A minibinder against a putative dimeric alpha-beta barrel protein from Xylariaceae

The surface covered by the binder had two parts. One lay near the target's amino terminus, where helices and loops presented leucines, valines and prolines among arginines. The other was a helix much later in the chain, offering leucine and alanines between charged side chains. The target was a putative dimeric alpha-beta barrel protein from Xylariaceae, and the sequence used may be one domain of it.

Target sequence: MSSRLLLLRVLPLPLPSLRQSLHRRIPQSVLIASPSSSSSTPSPAHARSRIPLPRFSSSSSSSSSSSPANPMASLSTPPAPPAGKFEWLVVIPDKPGVHEKRLEVRAQHLAGSKPLAESGFVKTGGAIFNEKPESDDASKFSFYGSTLVCVASSKEEILELLEKDIYTTSGVWDLEKVQIWPAKFAFRNP

Starting sequence of the 85-residue helical binder: NSSLEASKRWFASMQSPQDVFGVLVVHFLKAAEKRSIEEIEEVLELTRFVLRERGGESPEFAEDLEELIEDVEEVLEAVRAEAAQ

Here is the predicted structure of the unmutated complex.
């Protein structure tokens, strides 16, 4: 319900009757979002180094977790990246004070991510928080930024993609502080 | 259409029903702005697929999807009528 209201506010509607029809089904009091007045901007120090930063060749990690004999028989080996490509871990901090803007354009950001996910360019992505949320209420999230796992030939290819994202063009992401590491992910569970 | 099947898999893989709904609305509004019958029909099929596979996650989500289906059908009928003139 509230995501539908946000989209009505930010997208031009090609048919005036469509916009009126959508509003007729939503009480007018709901059309005016009550912004959370929280301006808490957690220190960037909370967002750093919770995950190991050293780049390892992870091909020889000797983890002791061996699978039971049959569950792995129904799973395919994850495909290797195409020739000339590698996997990359990407962490993008948000700019200060952008909580409302991030929520406002989130649906458009995800819609732009859809073809990237479908082609395999982005293997996973999501929000990073300064602290674990206590609920699923997005108005109360303390966003640090975003993370992605990309399949790309270079850091420059990834930066080109990030520069076009609505989170960048609308002023949510602080690309000057982006962190991009080449990575070997030893496994992925379903 | 294999592209439609890839879309179905992606919508099935998203964690948040609110995010799924938001992306469906964005696709709908873009398709309606273009007056593309094919793209509006695709959104209708995707929204029906999501309602069938994920509508049970919450009554509010199912209601949102049902309302979206009604809106998509109304616009599709209007755009088809325009194209027939």
């Amino acid at each position: 319900m509230s995501s539908r209201l946000l989209l009505l506010r930010v997208l031009p509607l090609p048919l005036p009757s469509l916009r009126q029809s959508l509003h007729r089904r939503i009480p007018q009091s709901v059309l005016i979002a009550s912004p959370s007045s929280s301006s808490s901007t957690p220190s960037p120090a909370h967002a750093r180094s919770r995950i190991p930063l050293p780049r390892f060749s992870s091909s020889s990690s000797s983890s002791s977790s061996s699978s039971p004999a049959n569950p792995m028989a129904s799973l395919s080996t994850p495909p290797a990246p195409p020739a000339g490509k590698f996997e990359w871990l990407v962490v993008i901090p948000d700019k200060p004070g952008v909580h409302e803007k991030r929520l406002e354009v989130r649906a458009q950001h995800l819609a732009g991510s859809k073809p990237l996910a479908e082609s395999g360019f982005v293997k996973t992505g999501g929000a990073i928080f300064n602290e674990k949320p206590e609920s699923d209420d997005a108005s109360k999230f303390s966003f640090y930024g975003s993370t992605l796992v990309c399949v790309a030939s270079s850091k420059e290819e990834i930066l080109e993609l990030l520069e076009k994202d609505i989170y960048t063009t609308s002023g949510v992401w602080d690309l000057e502080k982006v962190q991009i590491w080449p990575a070997k992910f030893a496994f992925r569970n379903p | 259409n294999s592209s439609l099947e890839a879309s179905k898999r992606w919508f099935a893989s998203m964690q948040s029903p609110q995010d799924v709904f938001g992306v469906l609305v964005v696709h709908f509004l873009k398709a309606a702005e273009k007056r593309s019958i094919e793209e509006i029909e695709e959104v209708l099929e995707l929204t029906r697929f999501v309602l069938r596979e994920r509508g049970g996650e919450s009554p509010e989500f199912a209601e949102d999807l049902e309302e979206l289906i009604e809106d998509v059908e109304e616009v599709l009928e209007a755009v088809r009528a325009e194209a027939a003139q």

All structures and changes in binding described here were computed from predicted interfaces, and none was measured. Each step made substitutions in the running best, initially the starting binder, and was compared with it.

Step 1. Arg35Leu and Asp64Met together were predicted to be harmless. Arg35, in a binder loop, had only grazed the target's Pro14 and Leu15, whereas leucine settled against Pro14 in a shifted pose. Position 64, in the binder's fourth helix, had no lasting target contact with either side chain. Leucine is a natural nonpolar partner for a proline ring, but the pair brought no net gain and was not kept.

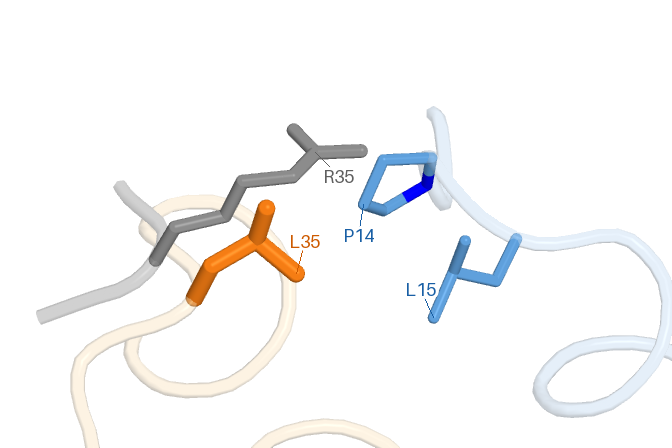
Arg35Leu beside the target's Pro14 and Leu15, with the old side chain in gray, the new one in orange and target residues in blue. These views use one predicted model apiece and draw its polar contacts as dashes; only those that persist from model to model count as bonds in the text.

Step 2. Asp19Ser sent computed binding sharply down. Asp19, in the binder's second helix, had formed a salt bridge with the target's Arg106 while resting against its Leu110. Serine is shorter and uncharged, and the variant could not be placed on the target with confidence. The particular fit of aspartate at this spot probably helped to anchor the binder, and it was retained.

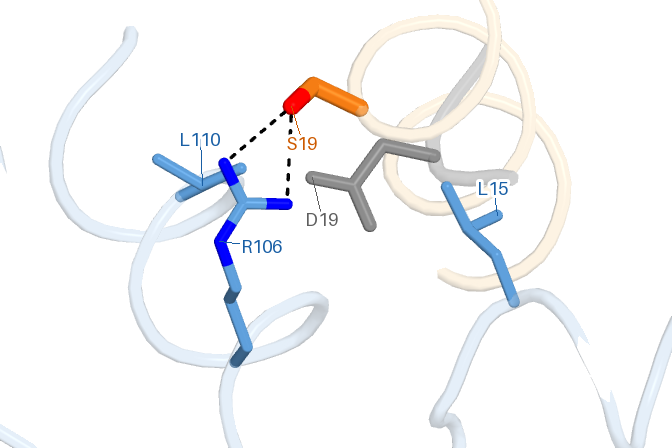
Asp19Ser with the target's Leu15, Arg106 and Leu110.

Step 3. With Arg52Glu, the modelled interface was about as good as before. Neither side chain at this position in the binder's third helix engaged the target consistently, which may explain why a full reversal of charge mattered so little, although the pose moved. The running best was unchanged.

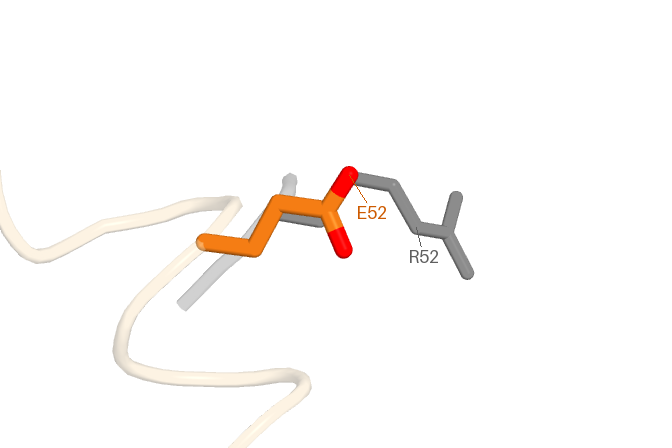
Arg52Glu, with no target residue near enough to be drawn.

Step 4. Glu33Lys left computed binding essentially level. Glu33, in the binder's second helix, had leaned on the target's Pro14, and lysine found no regular partner in the altered pose. Proline offers no charge to pair with, so the original contact was probably worth little. The substitution was not adopted.

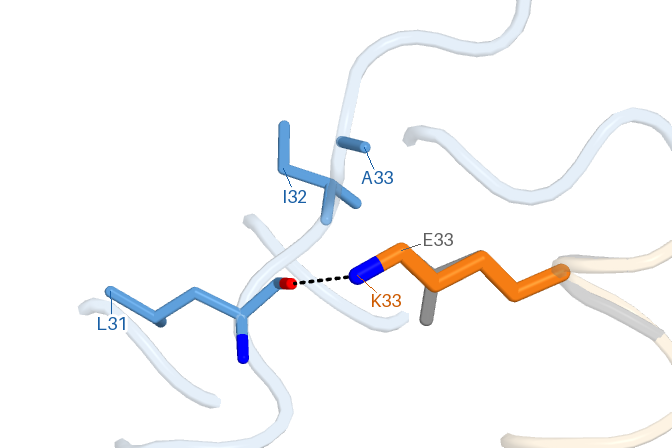
Glu33Lys with the target's Leu31, Ile32 and Ala33, the old binder superimposed on the new pose.

Step 5. Gln18Asn with Asp19Lys, both in the binder's second helix, was predicted to be very harmful. Gln18 had held no persistent target contact, but lysine at 19 replaced the acidic partner of the target's Arg106 with a like charge. No reliable pose emerged. Given step 2, the loss of aspartate was the likelier cause, though the substitutions were not tested separately. Both were discarded.

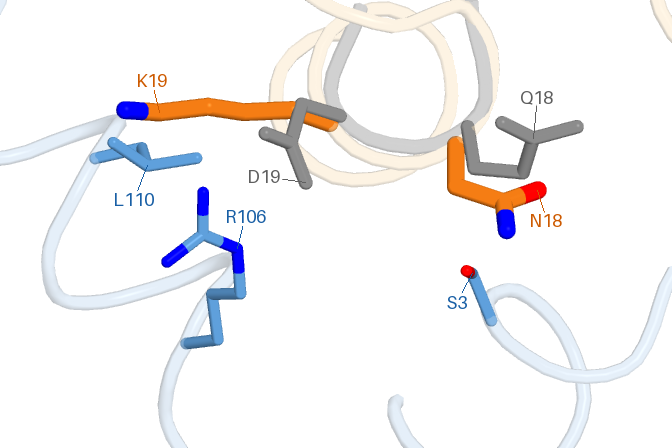
Asp19Lys and Gln18Asn with the target's Ser3, Arg106 and Leu110, the variant superimposed on the earlier pose.

Step 6. The Asp19Glu variant was predicted to bind much more weakly. Glutamate still formed the salt bridge with the target's Arg106 and lay against both that residue and Leu110, so the contacts alone did not explain the loss. Its extra methylene group may have forced a less favorable placement, in keeping with the shift in pose. Negative charge was evidently not sufficient, and Asp19 stayed.

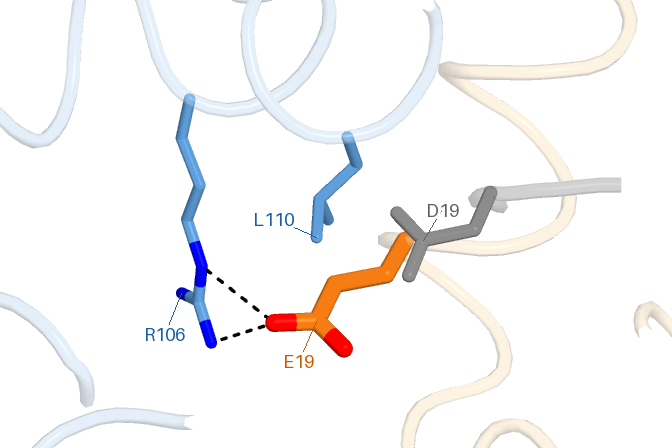
Asp19Glu with the target's Arg106 and Leu110.

Step 7. Glu70Ala made no appreciable difference to the modelled interface. Alanine, in the binder's fourth helix, could not maintain the glutamate's salt bridge with the target's Arg25, and as the pose adjusted, the binder's Val75 parted from the target's Leu18. The bridge may have been redundant, since the binder's Asp71 also paired with Arg25. The running best stood.

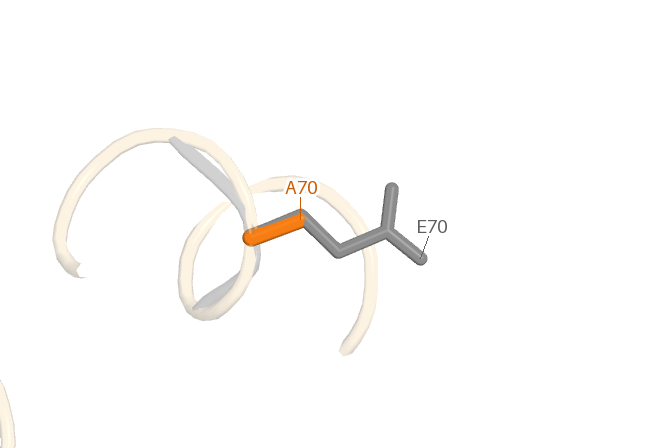
Glu70Ala, the old binder superimposed on the new pose, with no target residue near enough to be drawn.

Step 8. On combining Val23Trp with Asp64Trp, the modelled interface deteriorated severely. Val23, in the binder's second helix, had fitted against the target's Leu110 and Ala111, while Asp64 had lacked a stable partner. The variant yielded no trustworthy pose. An indole ring probably overfilled the space that suited valine, although the second tryptophan could have contributed. Neither was carried forward.

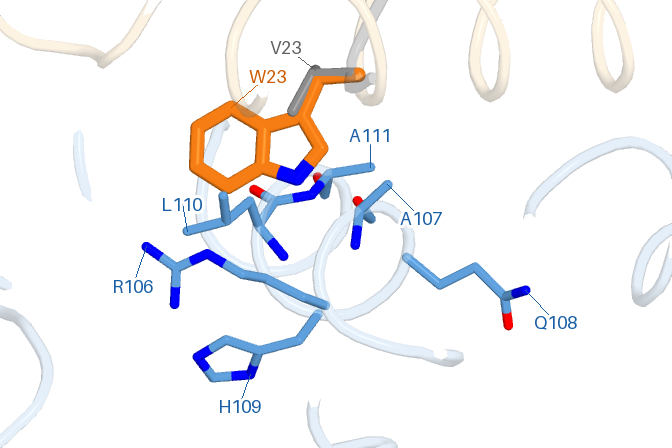
Val23Trp with the target's Arg106, Ala107, Gln108, His109, Leu110 and Ala111, the variant superimposed on the earlier pose.

Step 9. Computed binding fell steeply with Phe21Asn and Val23Ala, both in the binder's second helix. Phe21 had lain against the target's Arg4, and asparagine kept no such contact. Alanine at 23 merely brushed the target's Ala107 and Ala111, losing valine's hold on Leu110. In the shifted pose, the binder's Trp10 met the target's Ser113, its Met14 met Leu110, and its His27 hydrogen-bonded to the Ala111 backbone, without making up the deficit. Reduced nonpolar packing was a plausible cause, but the blame could not be divided. The pair was rejected.

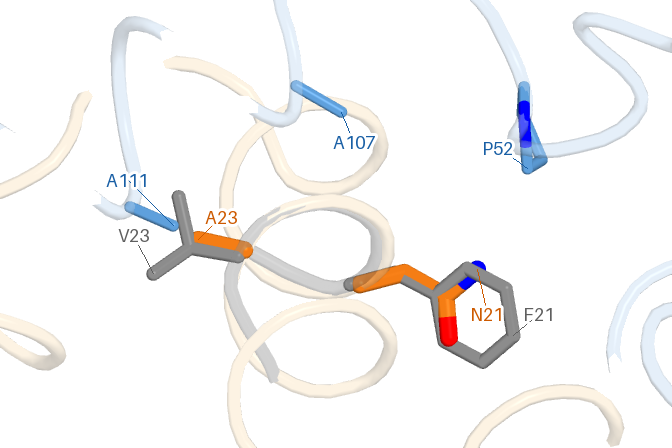
Val23Ala and Phe21Asn with the target's Pro52, Ala107 and Ala111, the old binder superimposed on the new pose.

Step 10. Trp10Phe with Glu67Asp was predicted to be helpful. In the binder's first helix, phenylalanine preserved tryptophan's packing against the target's Lys114 and Ala117. In the fourth, Glu67 had made a salt bridge with the target's Arg4 and a backbone hydrogen bond with Arg25, whereas aspartate only skimmed both. The pose moved, and the binder's Asp71 gained packing against Arg25. The smaller side chains may have allowed better seating, but the contacts gave no clear explanation, and neither substitution could be credited alone. This variant became the running best.

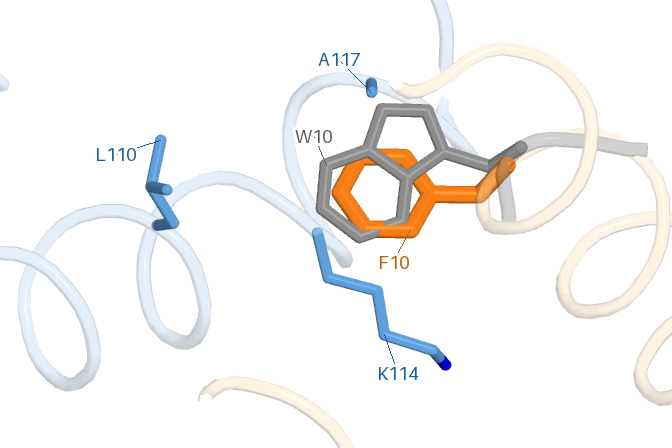
Trp10Phe with the target's Leu110, Lys114 and Ala117, the old binder superimposed on the new pose.

Step 11. Ser7Thr and Glu74Asp gave a design predicted to bind far more weakly. Ser7, in the binder's first helix, had hydrogen-bonded to the target's Lys114 and Glu118; threonine kept the bond to Glu118 but only rested against Lys114. In the fourth helix, the shorter Asp74 lost glutamate's hydrogen bond to the target's Ser21. As the pose shifted, the binder's Glu70 and Asp71 lost their salt bridges with the target's Arg25, and its Val26 left Gln108. New packing of the binder's Val25 on the target's Val30, and of Val75 on Leu13, did not compensate. These polar contacts apparently depended on precise geometry, though either substitution could have been responsible. Neither was kept.

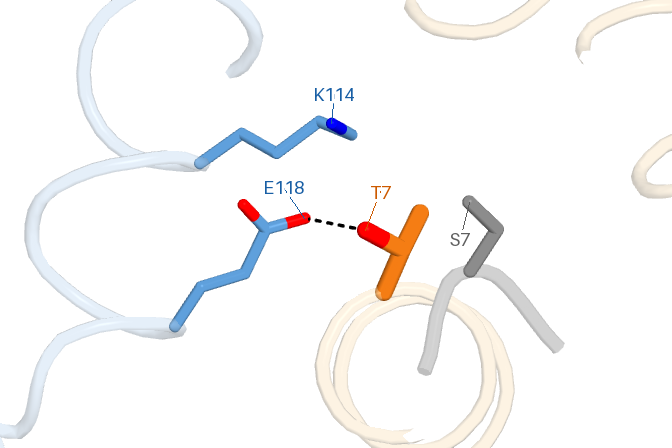
Ser7Thr with the target's Lys114 and Glu118.

Step 12. Arg35Phe with Arg52Ser neither raised nor lowered computed binding to any real extent. The aromatic ring in the binder's loop found no regular contact where arginine had grazed the target's Pro14 and Leu15, and position 52 remained unengaged. The binder's Val75 slipped off the target's Leu18 in the new pose. Added hydrophobicity seemed of little use without a surface to bury it against, and the running best was retained.

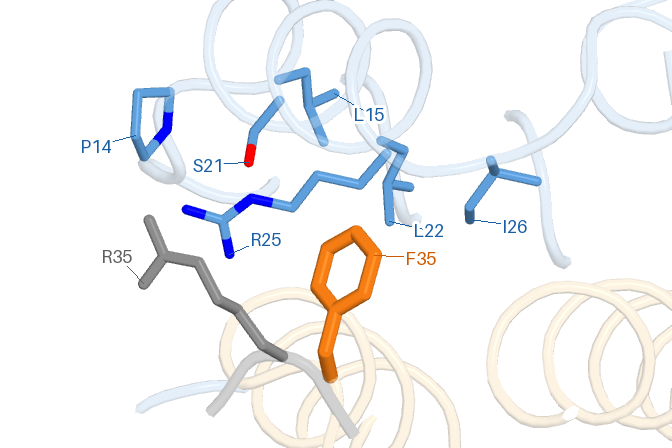
Arg35Phe with the target's Pro14, Leu15, Ser21, Leu22, Arg25 and Ile26.

Step 13. Ser16Asp was predicted to be harmless. This binder loop position made no sustained target contact before or after, so the new charge had no evident partner. The pose shifted, costing the binder's Glu70 its salt bridge and Asp71 its packing with the target's Arg25, which again suggested that these contacts were dispensable. The substitution was set aside.

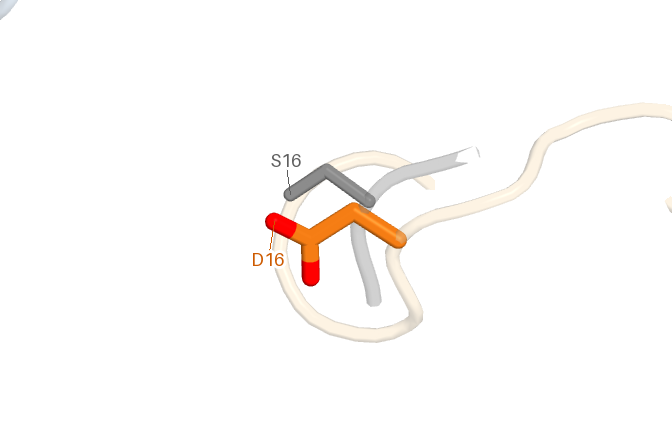
Ser16Asp, with no target residue near enough to be drawn.

Step 14. After Thr47Ser, the modelled interface held its ground. Removing a methyl group in the binder's third helix affected no direct contact, since neither residue steadily touched the target. The pose nevertheless moved, and the binder's Asp71 lost both its packing and its salt bridge with the target's Arg25. Even that bridge appeared inessential, and the running best remained as it was.

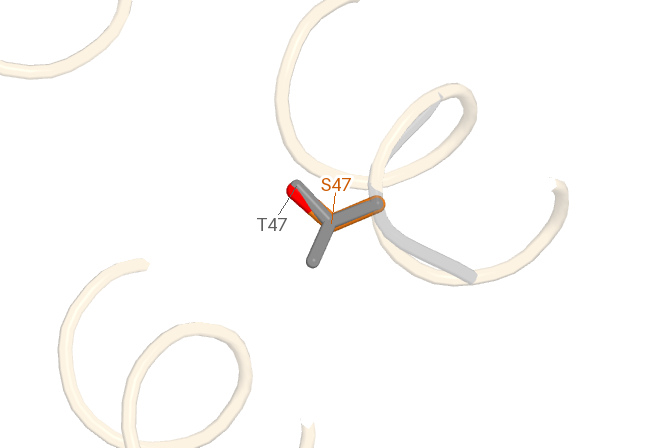
Thr47Ser, the old binder superimposed on the new pose, with no target residue near enough to be drawn.

Step 15. Phe11Ile together with Glu45Gly drove computed binding far down. Phe11, in the binder's first helix, had packed against the target's Lys114, while Glu45, in the third, had no consistent target contact. No dependable pose was found for the variant. Branched isoleucine may have been a poor replacement for a flat ring against lysine's hydrocarbon chain, and glycine may have destabilized its helix. The two effects could not be separated, and both substitutions were dropped.

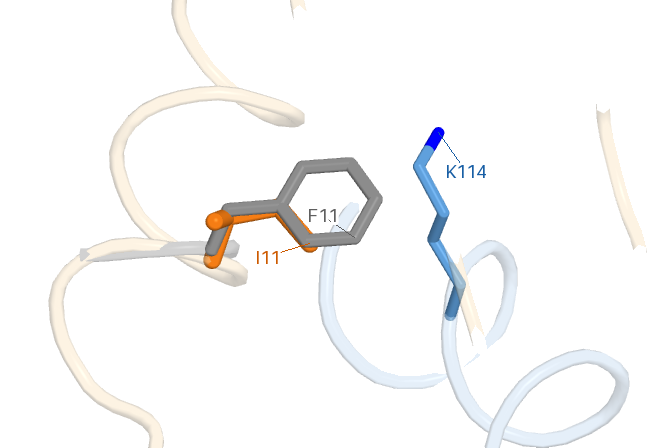
Phe11Ile with the target's Lys114, the variant superimposed on the earlier pose.

Step 16. The His27Leu variant was predicted to bind more tightly. His27, in the binder's second helix, had touched the target's Lys114 in the starting design but no longer did so steadily in the running best. Leucine restored that packing, probably because a nonpolar side chain suited the aliphatic stem of lysine better than polar imidazole did. In the adjusted pose, the binder's Asp71 exchanged packing on the target's Arg25 for packing on Leu18, and Glu70 lost its salt bridge with Arg25. The variant became the running best.

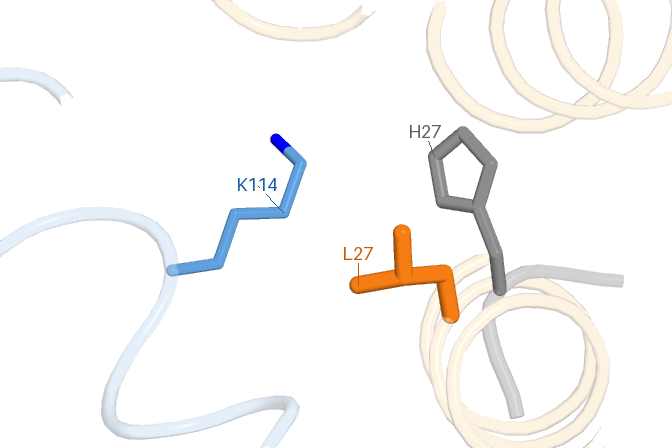
His27Leu with the target's Lys114.

Step 17. Arg35Met left predicted binding much the same. By now the binder's Arg35 hydrogen-bonded to the backbone of the target's Val10 and lay against Leu11. Methionine, which lacks a side-chain hydrogen-bond donor, kept neither contact, and the binder's Leu29 moved away from the target's Arg4 and Leu7. That these losses cost so little suggested a forgiving part of the interface. The substitution was not taken up.

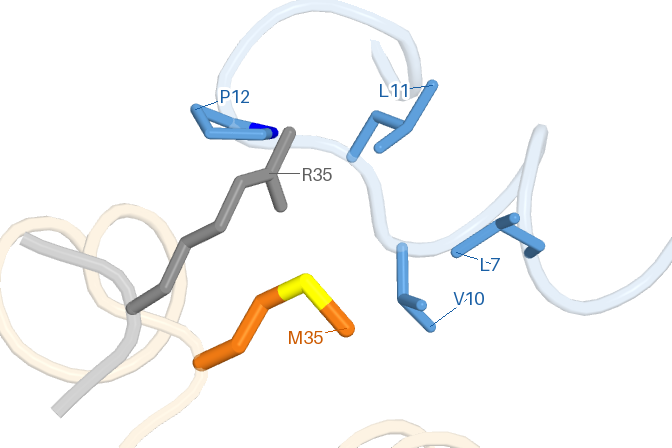
Arg35Met with the target's Leu7, Val10, Leu11 and Pro12.

The best design overall came from step 16 and carried Trp10Phe, His27Leu and Glu67Asp. It was predicted to bind far more tightly than the starting binder, with a confidently modelled interface.

Final sequence: NSSLEASKRFFASMQSPQDVFGVLVVLFLKAAEKRSIEEIEEVLELTRFVLRERGGESPEFAEDLEDLIEDVEEVLEAVRAEAAQ

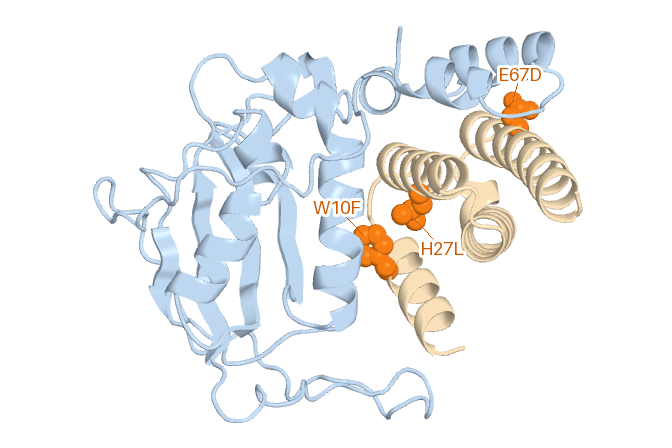
The whole final complex, with the target in pale blue, the binder in pale orange and the side chains that differ from the start as orange spheres.

The predictions favored a close fit along the target helix running from Arg106 to Glu118. They called for aspartate at binder position 19, against the target's Arg106, and for medium-sized nonpolar side chains such as the binder's Val23 and Val26 over the target's stretch from Ala107 to Ala111. Around the target's Lys114, they favored the binder's Phe10, Phe11 and Leu27 for packing, with Ser7 hydrogen-bonding to that lysine and to Glu118. Of these residues, only Asp19 and Leu27 were supported by single substitutions.

On the target's amino-terminal region, the favored design placed its nonpolar Phe21, Val25, Leu29 and Val75, while its Asp67 and Asp71 formed salt bridges with the target's Arg25. Contacts here changed often at little predicted cost, and binder positions 16, 33, 35, 47, 52 and 70 tolerated the replacements tried. The predictions argued most clearly against replacing Asp19, even with glutamate. On the weaker evidence of paired substitutions, they also discouraged enlarging or shrinking Val23, removing the rings at 11 and 21, altering Ser7 and Glu74, and putting glycine into the binder's third helix.